Substitutions in a minibinder against a TetR family transcriptional regulator

The target was a TetR family transcriptional regulator.

Target sequence: MSLMKQYADDTADFKLRAIETAWITDDLERALALSELFEDCGNAASVYRSPAEVAALFVHTVVETFSAEWMSQRRATA

Starting binder sequence: MSKEKLEKYEKEKREIKEEIGKLLEEIAIIQAKVAKGELDSAAAKKESIKKMLEVSKLLRQLYKVELKMQ

Structure prediction before any mutation:
């Protein structure tokens, strides 16, 4: 099933999934979705990687995208 | 908004992201232990979800700071 991917090639997919999780309103459902996404990001990035480096990459890729989507949602409802 | 307030909010954002990063690092360590067979998968999932719930709370705090910077 999986395509051969490096984390850099997967960045667009992870960002799209970050956007999708930003629309989840239930705290537990969102945490479950973020956990799954983090697992997938970690599997893609672990070739690099100490735990600290995996965490930093997730912050840069997913957290920043998630936050931008929440800000965009506010503008859409205004 | 004043330059001093903007610098304060930028600092708050960095601190929140650092706290998120620490929680994620803890989750990555848990995942590595499961991969090595050193930790039960079900127990690891429960602990990881607890930490990700904390990340989710911090994401809300980050959002609130970003709203102040608009």
């Amino acid at each position: 099933m999986s395509l051969m991917k490096q984390y850099a090639d997967d960045t667009a997919d992870f960002k799209l999934r970050a956007i999708e999780t930003a629309w989840i309103t239930d705290d537990l459902e969102r945490a479950l979705a973020l956990s799954e996404l983090f697992e997938d990001c970690g599997n893609a990035a672990s070739v690099y990687r100490s735990p600290a480096e995996v965490a930093a990459l997730f912050v840069h890729t997913v957290v920043e995208t998630f936050s931008a989507e929440w800000m965009s949602q506010r503008r859409a409802t205004a | 908004m004043s330059k001093e307030k903007l610098e304060k909010y930028e600092k708050e954002k960095r601190e929140i992201k650092e706290e998120i990063g620490k929680l994620l690092e803890e989750i990555a360590i848990i995942q590595a232990k499961v991969a090595k067979g050193e930790l039960d998968s079900a127990a690891a999932k429960k602990e990881s979800i607890k930490k990700m719930l904390e990340v989710s709370k911090l994401l809300r705090q980050l959002y609130k700071v970003e709203l102040k910077m608009q």

All complexes were computer models, so every binding outcome was predicted rather than measured.

The first candidate carried Y63H, in the binder's second helix, where Tyr63 lay against the target's Trp70 and Met71. Predicted affinity was higher, and this design became the baseline. His63 kept both contacts, which suggested that a smaller ring suited this patch, although the contacts alone did not explain the gain.

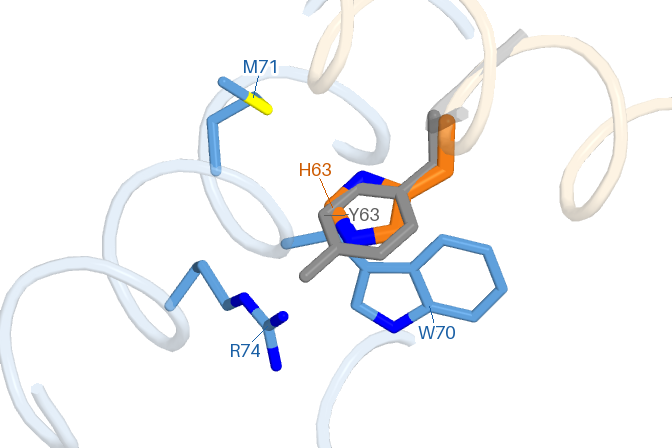
Y63H beside target Trp70, Met71 and Arg74, with the old side chain in gray, the new one in orange and the target's residues in blue. Here and below, any dashes link polar atoms that lie close in one sampled model; the discussion ignores those that don't recur across predictions.

L53R/L59V changed two leucines of the second helix. Leu53 touched target Leu28 and Ala31, while Leu59 met target Val63, Phe66 and Trp70. The modelled interaction became much weaker, and the pair was dropped. The binder could no longer be placed reliably. A charge on a nonpolar patch, a shorter side chain against the aromatic rings, or both could have been responsible.

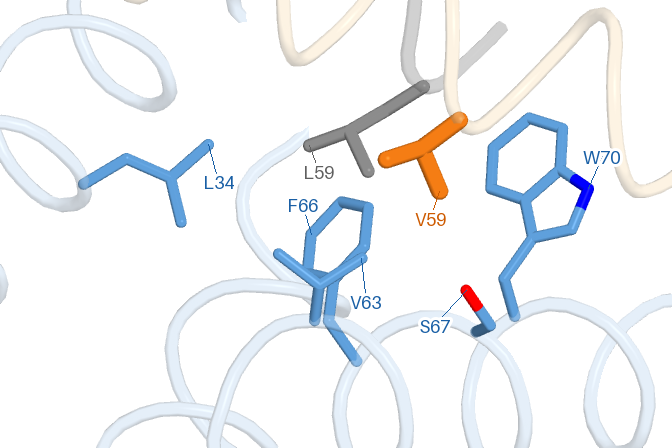
L59V among target Leu34, Val63, Phe66 and Trp70.

M52E replaced a second-helix methionine nestled among target Ala31, Leu34, Ser35 and Phe38. Predicted affinity was far lower, so Met52 stayed. No dependable binding arrangement emerged, probably because a carboxylate pays heavily for leaving water to enter a largely nonpolar pocket.

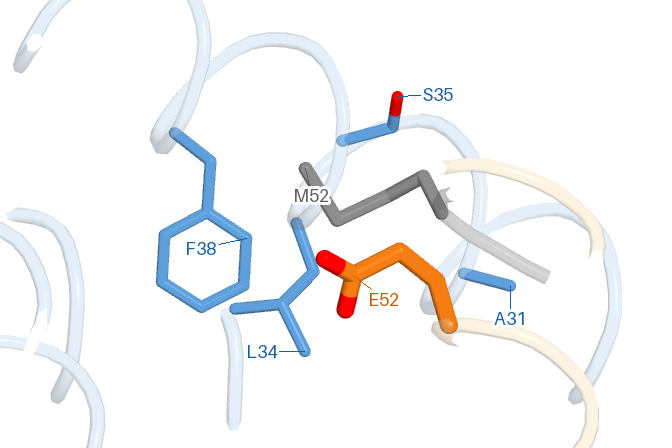
M52E with target Ala31, Leu34, Ser35 and Phe38.

L24N/L67P altered both helices. Leu24, in the first, rested on target Phe38, Ala55 and Phe58, and Leu67, in the second, on target Met71 and Arg74. The pair was expected to reduce affinity greatly and was discarded. The binder's position became uncertain. Asparagine is a poor partner for a hydrophobic surface and proline disrupts helices, so either could have done the damage.

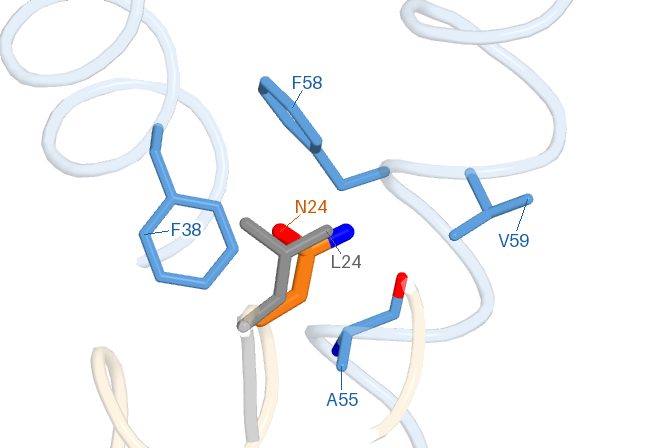
L24N, superimposed on the earlier design's pose, near target Phe38, Ala55 and Phe58.

H63L/E66S lay toward the end of the second helix, where His63 contacted target Trp70 and Met71, and Glu66 also touched Met71. Predicted affinity fell far below that of the baseline, which was retained. Both positions kept their partners and Leu63 also reached target Arg74, but binder Leu59 lost target Val63. Removing the ring or the acid may have shifted the helix.

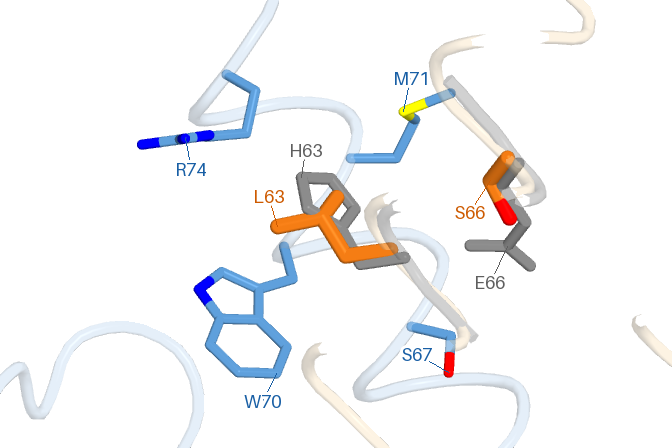
H63L/E66S beside target Ser67, Trp70, Met71 and Arg74.

E25H/I49A replaced first-helix Glu25, which touched target Pro51 and Ala52, and second-helix Ile49, which touched target Leu32. The result was a much weaker modelled interaction, and neither substitution was kept. His25 preserved the old contacts, whereas Ala49 only grazed target Ser35. Binder Leu53 and Leu59 also parted from target Leu28 and Trp70, respectively, suggesting looser packing along the second helix.

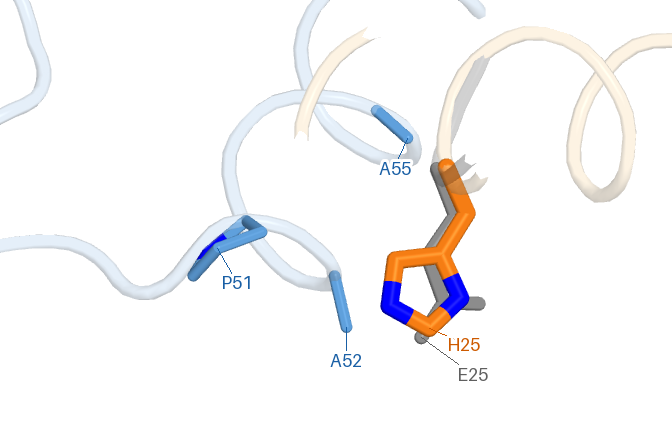
E25H near target Pro51, Ala52 and Ala55.

In Q31K/L67I, the residues replaced were first-helix Gln31, against target Phe38, and Leu67, against target Met71 and Arg74. This candidate was expected to enhance affinity and became the baseline, with His63 carried along. Lys31 formed a hydrogen bond to target Asn43, Ile67 kept only Arg74, and binder Gln70 gained a hydrogen bond to that arginine. The new polar contacts may have helped, but neither substitution could be credited alone.

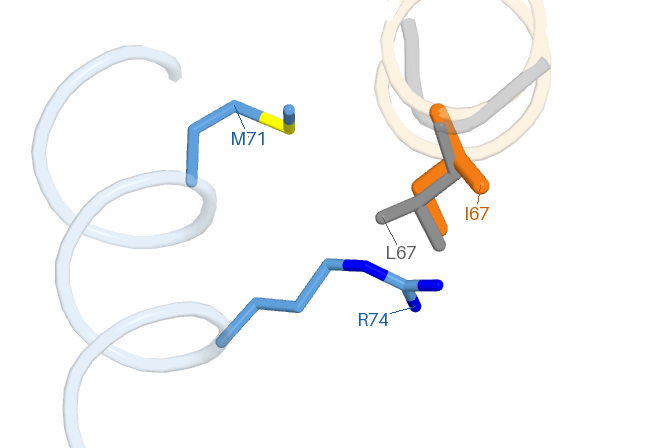
L67I with target Met71 and Arg74.

A44G changed a second-helix alanine that had no consistent contact with the target. Predicted affinity was essentially unchanged, and the baseline stood. Gly44 likewise found no lasting partner, so the missing methyl group probably mattered little to the interface.

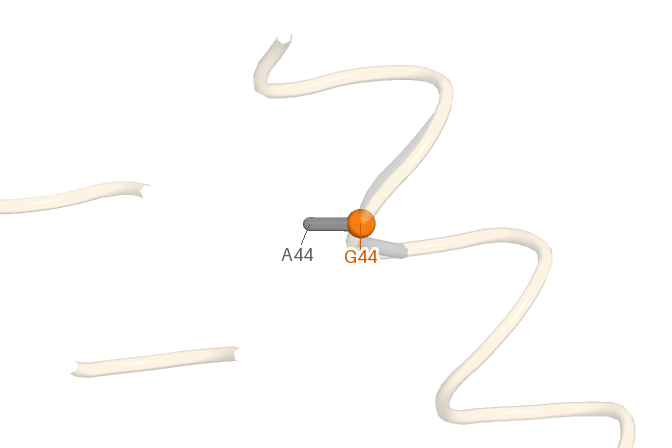
A44G, with no target residue near enough to be drawn.

E66Y exchanged the binder glutamate beside target Met71 for an aromatic residue. The modelled interaction weakened sharply, and Glu66 remained. Tyr66 touched target Ser67 as well as Met71, so the contacts did not account for the loss. The position may have favored a negative charge or had little room for a ring.

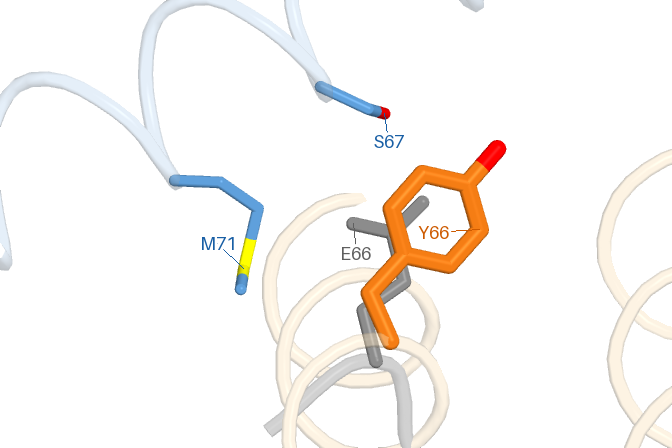
E66Y next to target Ser67 and Met71.

K8R/L24A combined two first-helix substitutions. Lys8 had no regular partner on the target, while Leu24 covered target Phe38, Ala55 and Phe58. Predicted affinity was lower, and the pair was set aside. Arg8 stayed out of the interface, and Ala24 no longer reached Phe58, which binder Met52 now touched. Binder Lys17 also lost a contact with target Val59. A gap left by the leucine was the likelier cause, though it was not tested separately.

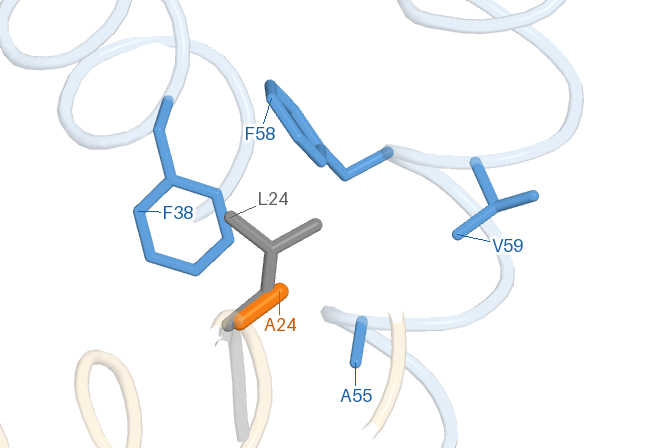
L24A facing target Phe38, Ala55, Phe58 and Val59.

I29D/L59T replaced first-helix Ile29, which leaned on target Pro51, and Leu59, which in this baseline met target Val63 and Phe66. A large reduction in affinity was expected, so the baseline was kept. The complex could not be modelled with confidence. Both substitutions put polar groups against nonpolar partners, a plausible reason for the loss.

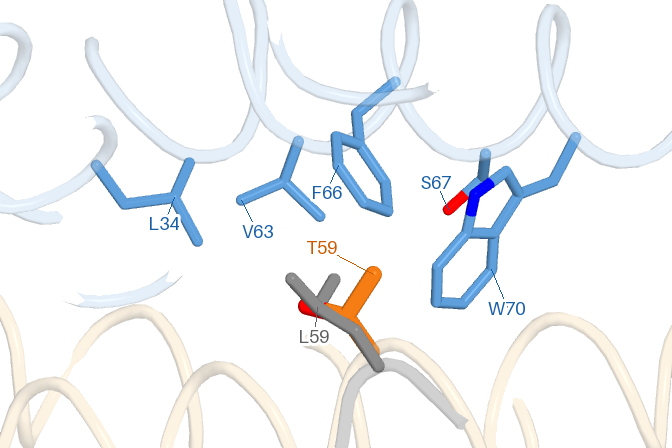
L59T, overlaid on the earlier design's pose, with target Leu34, Val63, Phe66 and Trp70.

A28F/K31T changed neighboring turns of the first helix. Ala28 sat against target Phe38 and Pro51, and Lys31 was hydrogen bonded to target Asn43. This candidate had far lower predicted affinity and was dropped. Phe28 added a contact with target Val54, but Thr31 made no lasting contact, and the bond from binder Gln70 to target Arg74 disappeared. Crowding by the ring or loss of the lysine's bond may have outweighed the added packing.

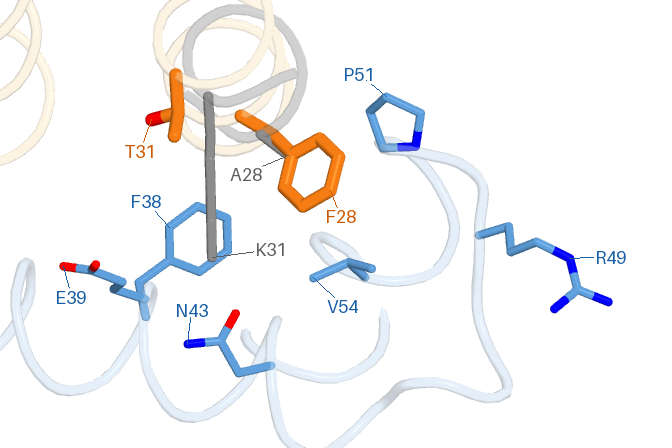
A28F/K31T with target Phe38, Asn43, Pro51 and Val54.

I29L swapped the binder isoleucine on target Pro51 for its isomer. The modelled interaction was about as strong as before, and Ile29 was retained. Leu29 made the same contact, suggesting that a nonpolar side chain of this size served with either branching pattern.

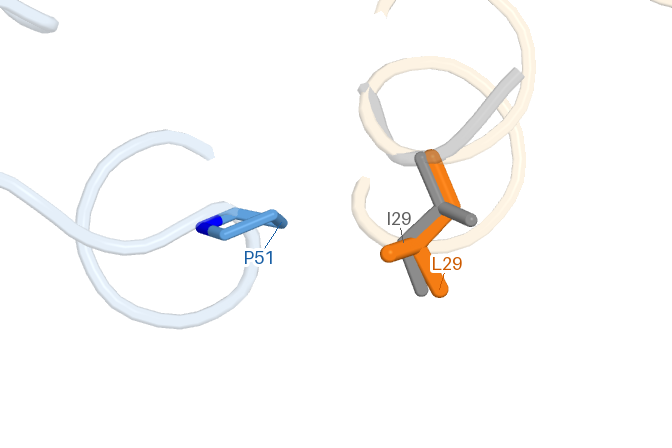
I29L against target Pro51.

E25G/R60K involved Glu25, beside target Pro51 and Ala52, and second-helix Arg60, which formed a salt bridge with target Asp27, lay on target Trp70 and sat near the like charge of target Arg30. Predicted affinity dropped steeply, and both original residues stayed. Lys60 reproduced the arginine's contacts, but Gly25 lost its partners. Binder Lys17 also left target Val59, and binder Gln70 lost its bond to target Arg74. Glycine may have cost both packing and helix stability, although the lysine could have contributed.

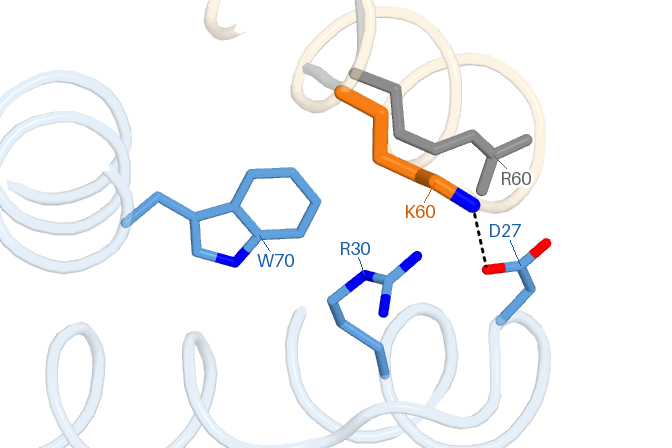
R60K among target Asp27, Arg30 and Trp70.

S56K/E66K placed lysines in the second helix, where Ser56 was hydrogen bonded to target Arg30 and Glu66 touched target Met71. The modelled interaction was far weaker, and the candidate was discarded. No reliable placement of the binder was found. Repulsion between Lys56 and Arg30 was one plausible cause, and charge reversal at position 66 was another.

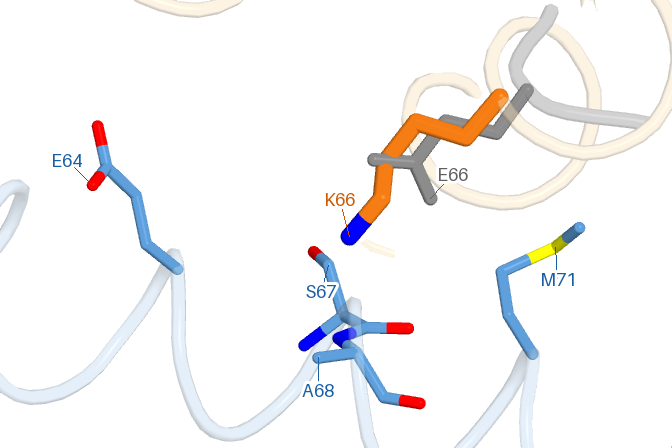
E66K, superimposed on the earlier design's pose, near target Glu64, Ser67 and Met71.

S56D/E66D put aspartates at the same binder positions, opposite target Arg30 and Met71. Predicted affinity rose, and both substitutions joined the baseline. Asp56 formed a salt bridge with Arg30 despite lying near the negative charge of target Asp27. Asp66 still touched Met71, while binder Gln70 lost its bond to target Arg74. The salt bridge was a likely source of the gain, but the two substitutions were not separated.

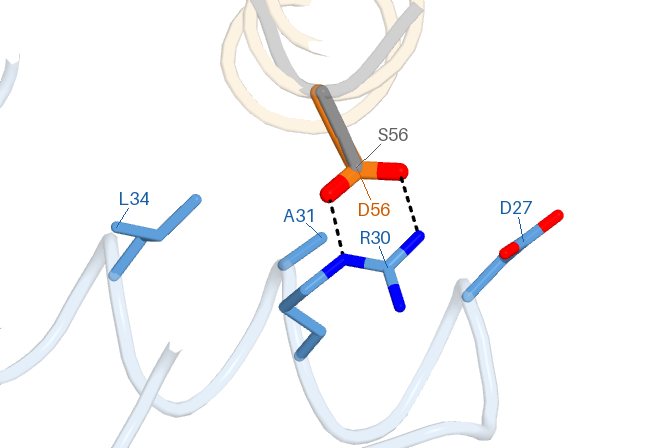
S56D with target Asp27, Arg30, Ala31 and Leu34.

I29M/D56E lengthened two binder side chains, Ile29 on target Pro51 and Asp56 in its salt bridge with target Arg30. The pair was expected to reduce affinity substantially and was not adopted. Neither new residue held a steady contact, and binder Leu53 lost target Leu28. Keeping nonpolar character and charge was apparently not enough, perhaps because one or both sites required a particular reach.

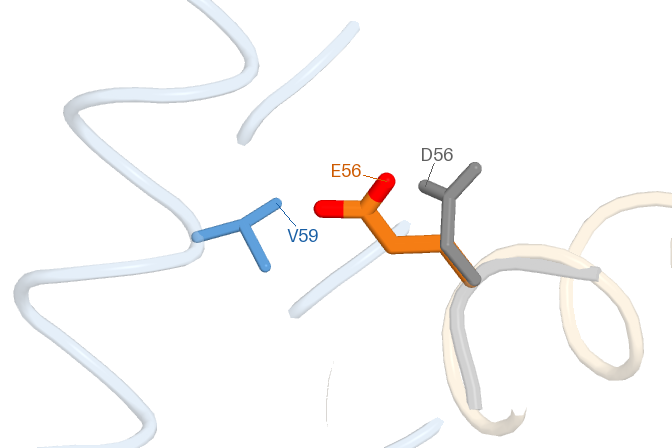
D56E, with the old binder overlaid on the new pose and target Val59 drawn.

L24I/I29A changed binder Leu24, on target Phe38, Ala55 and Phe58, together with Ile29, on target Pro51. Predicted affinity was much lower, and the baseline held. Ile24 kept the leucine's partners, but Ala29 lost Pro51, and binder Ala28 and Met52 both came away from Phe38. Altered branching at 24, lost bulk at 29, or both may have changed how the helices sat around that ring.

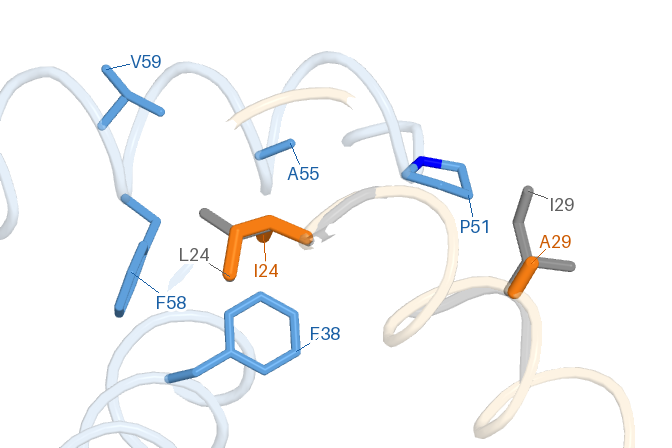
L24I/I29A with target Phe38, Pro51, Ala55 and Phe58.

The best design overall carried Q31K/S56D/Y63H/E66D/L67I. Its predicted affinity was far higher than that of the starting binder, and its interface was modelled with confidence.

Final binder sequence: MSKEKLEKYEKEKREIKEEIGKLLEEIAIIKAKVAKGELDSAAAKKESIKKMLEVDKLLRQLHKVDIKMQ

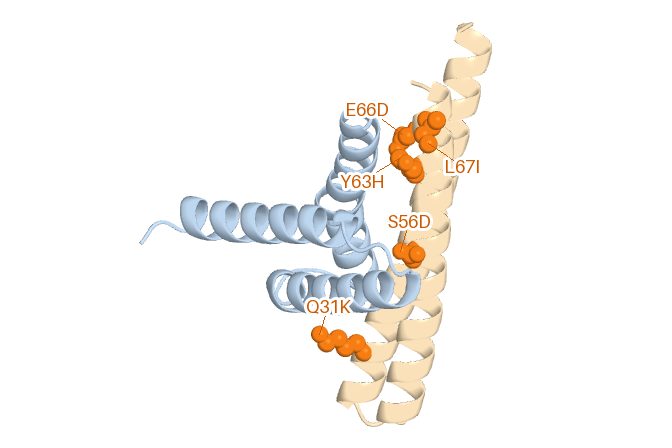
The whole final complex, with the target in pale blue, the binder in pale orange and the side chains that differ from the start as orange spheres.

The predictions favored a binder with a closely fitted nonpolar core. Binder Leu24, Ile27, Ala28 and Met52 surrounded target Phe38, and isoleucine or leucine at binder position 29 covered target Pro51, alongside Glu25. Binder Ile49 and Leu53 met target Leu28, Ala31 and Leu32, while binder Leu59 lay against target Val63, Phe66 and Trp70. Candidates that made this core polar or charged, shortened its side chains or enlarged Ala28 all had lower predicted affinity, although only M52E showed such a loss in isolation.

Around the core, the predictions favored designs with lysine at binder position 31 for target Asn43, aspartate at 56 for target Arg30, histidine at 63 for target Trp70 and Met71, an acidic residue at 66, and isoleucine at 67 for target Arg74. The salt bridges from binder Lys17 to target Glu64 and from binder Arg60 to target Asp27 were preserved. The models argued against tyrosine at 66 and, from paired substitutions only, against longer side chains at 56 and glycine or proline at helical positions that touched the target.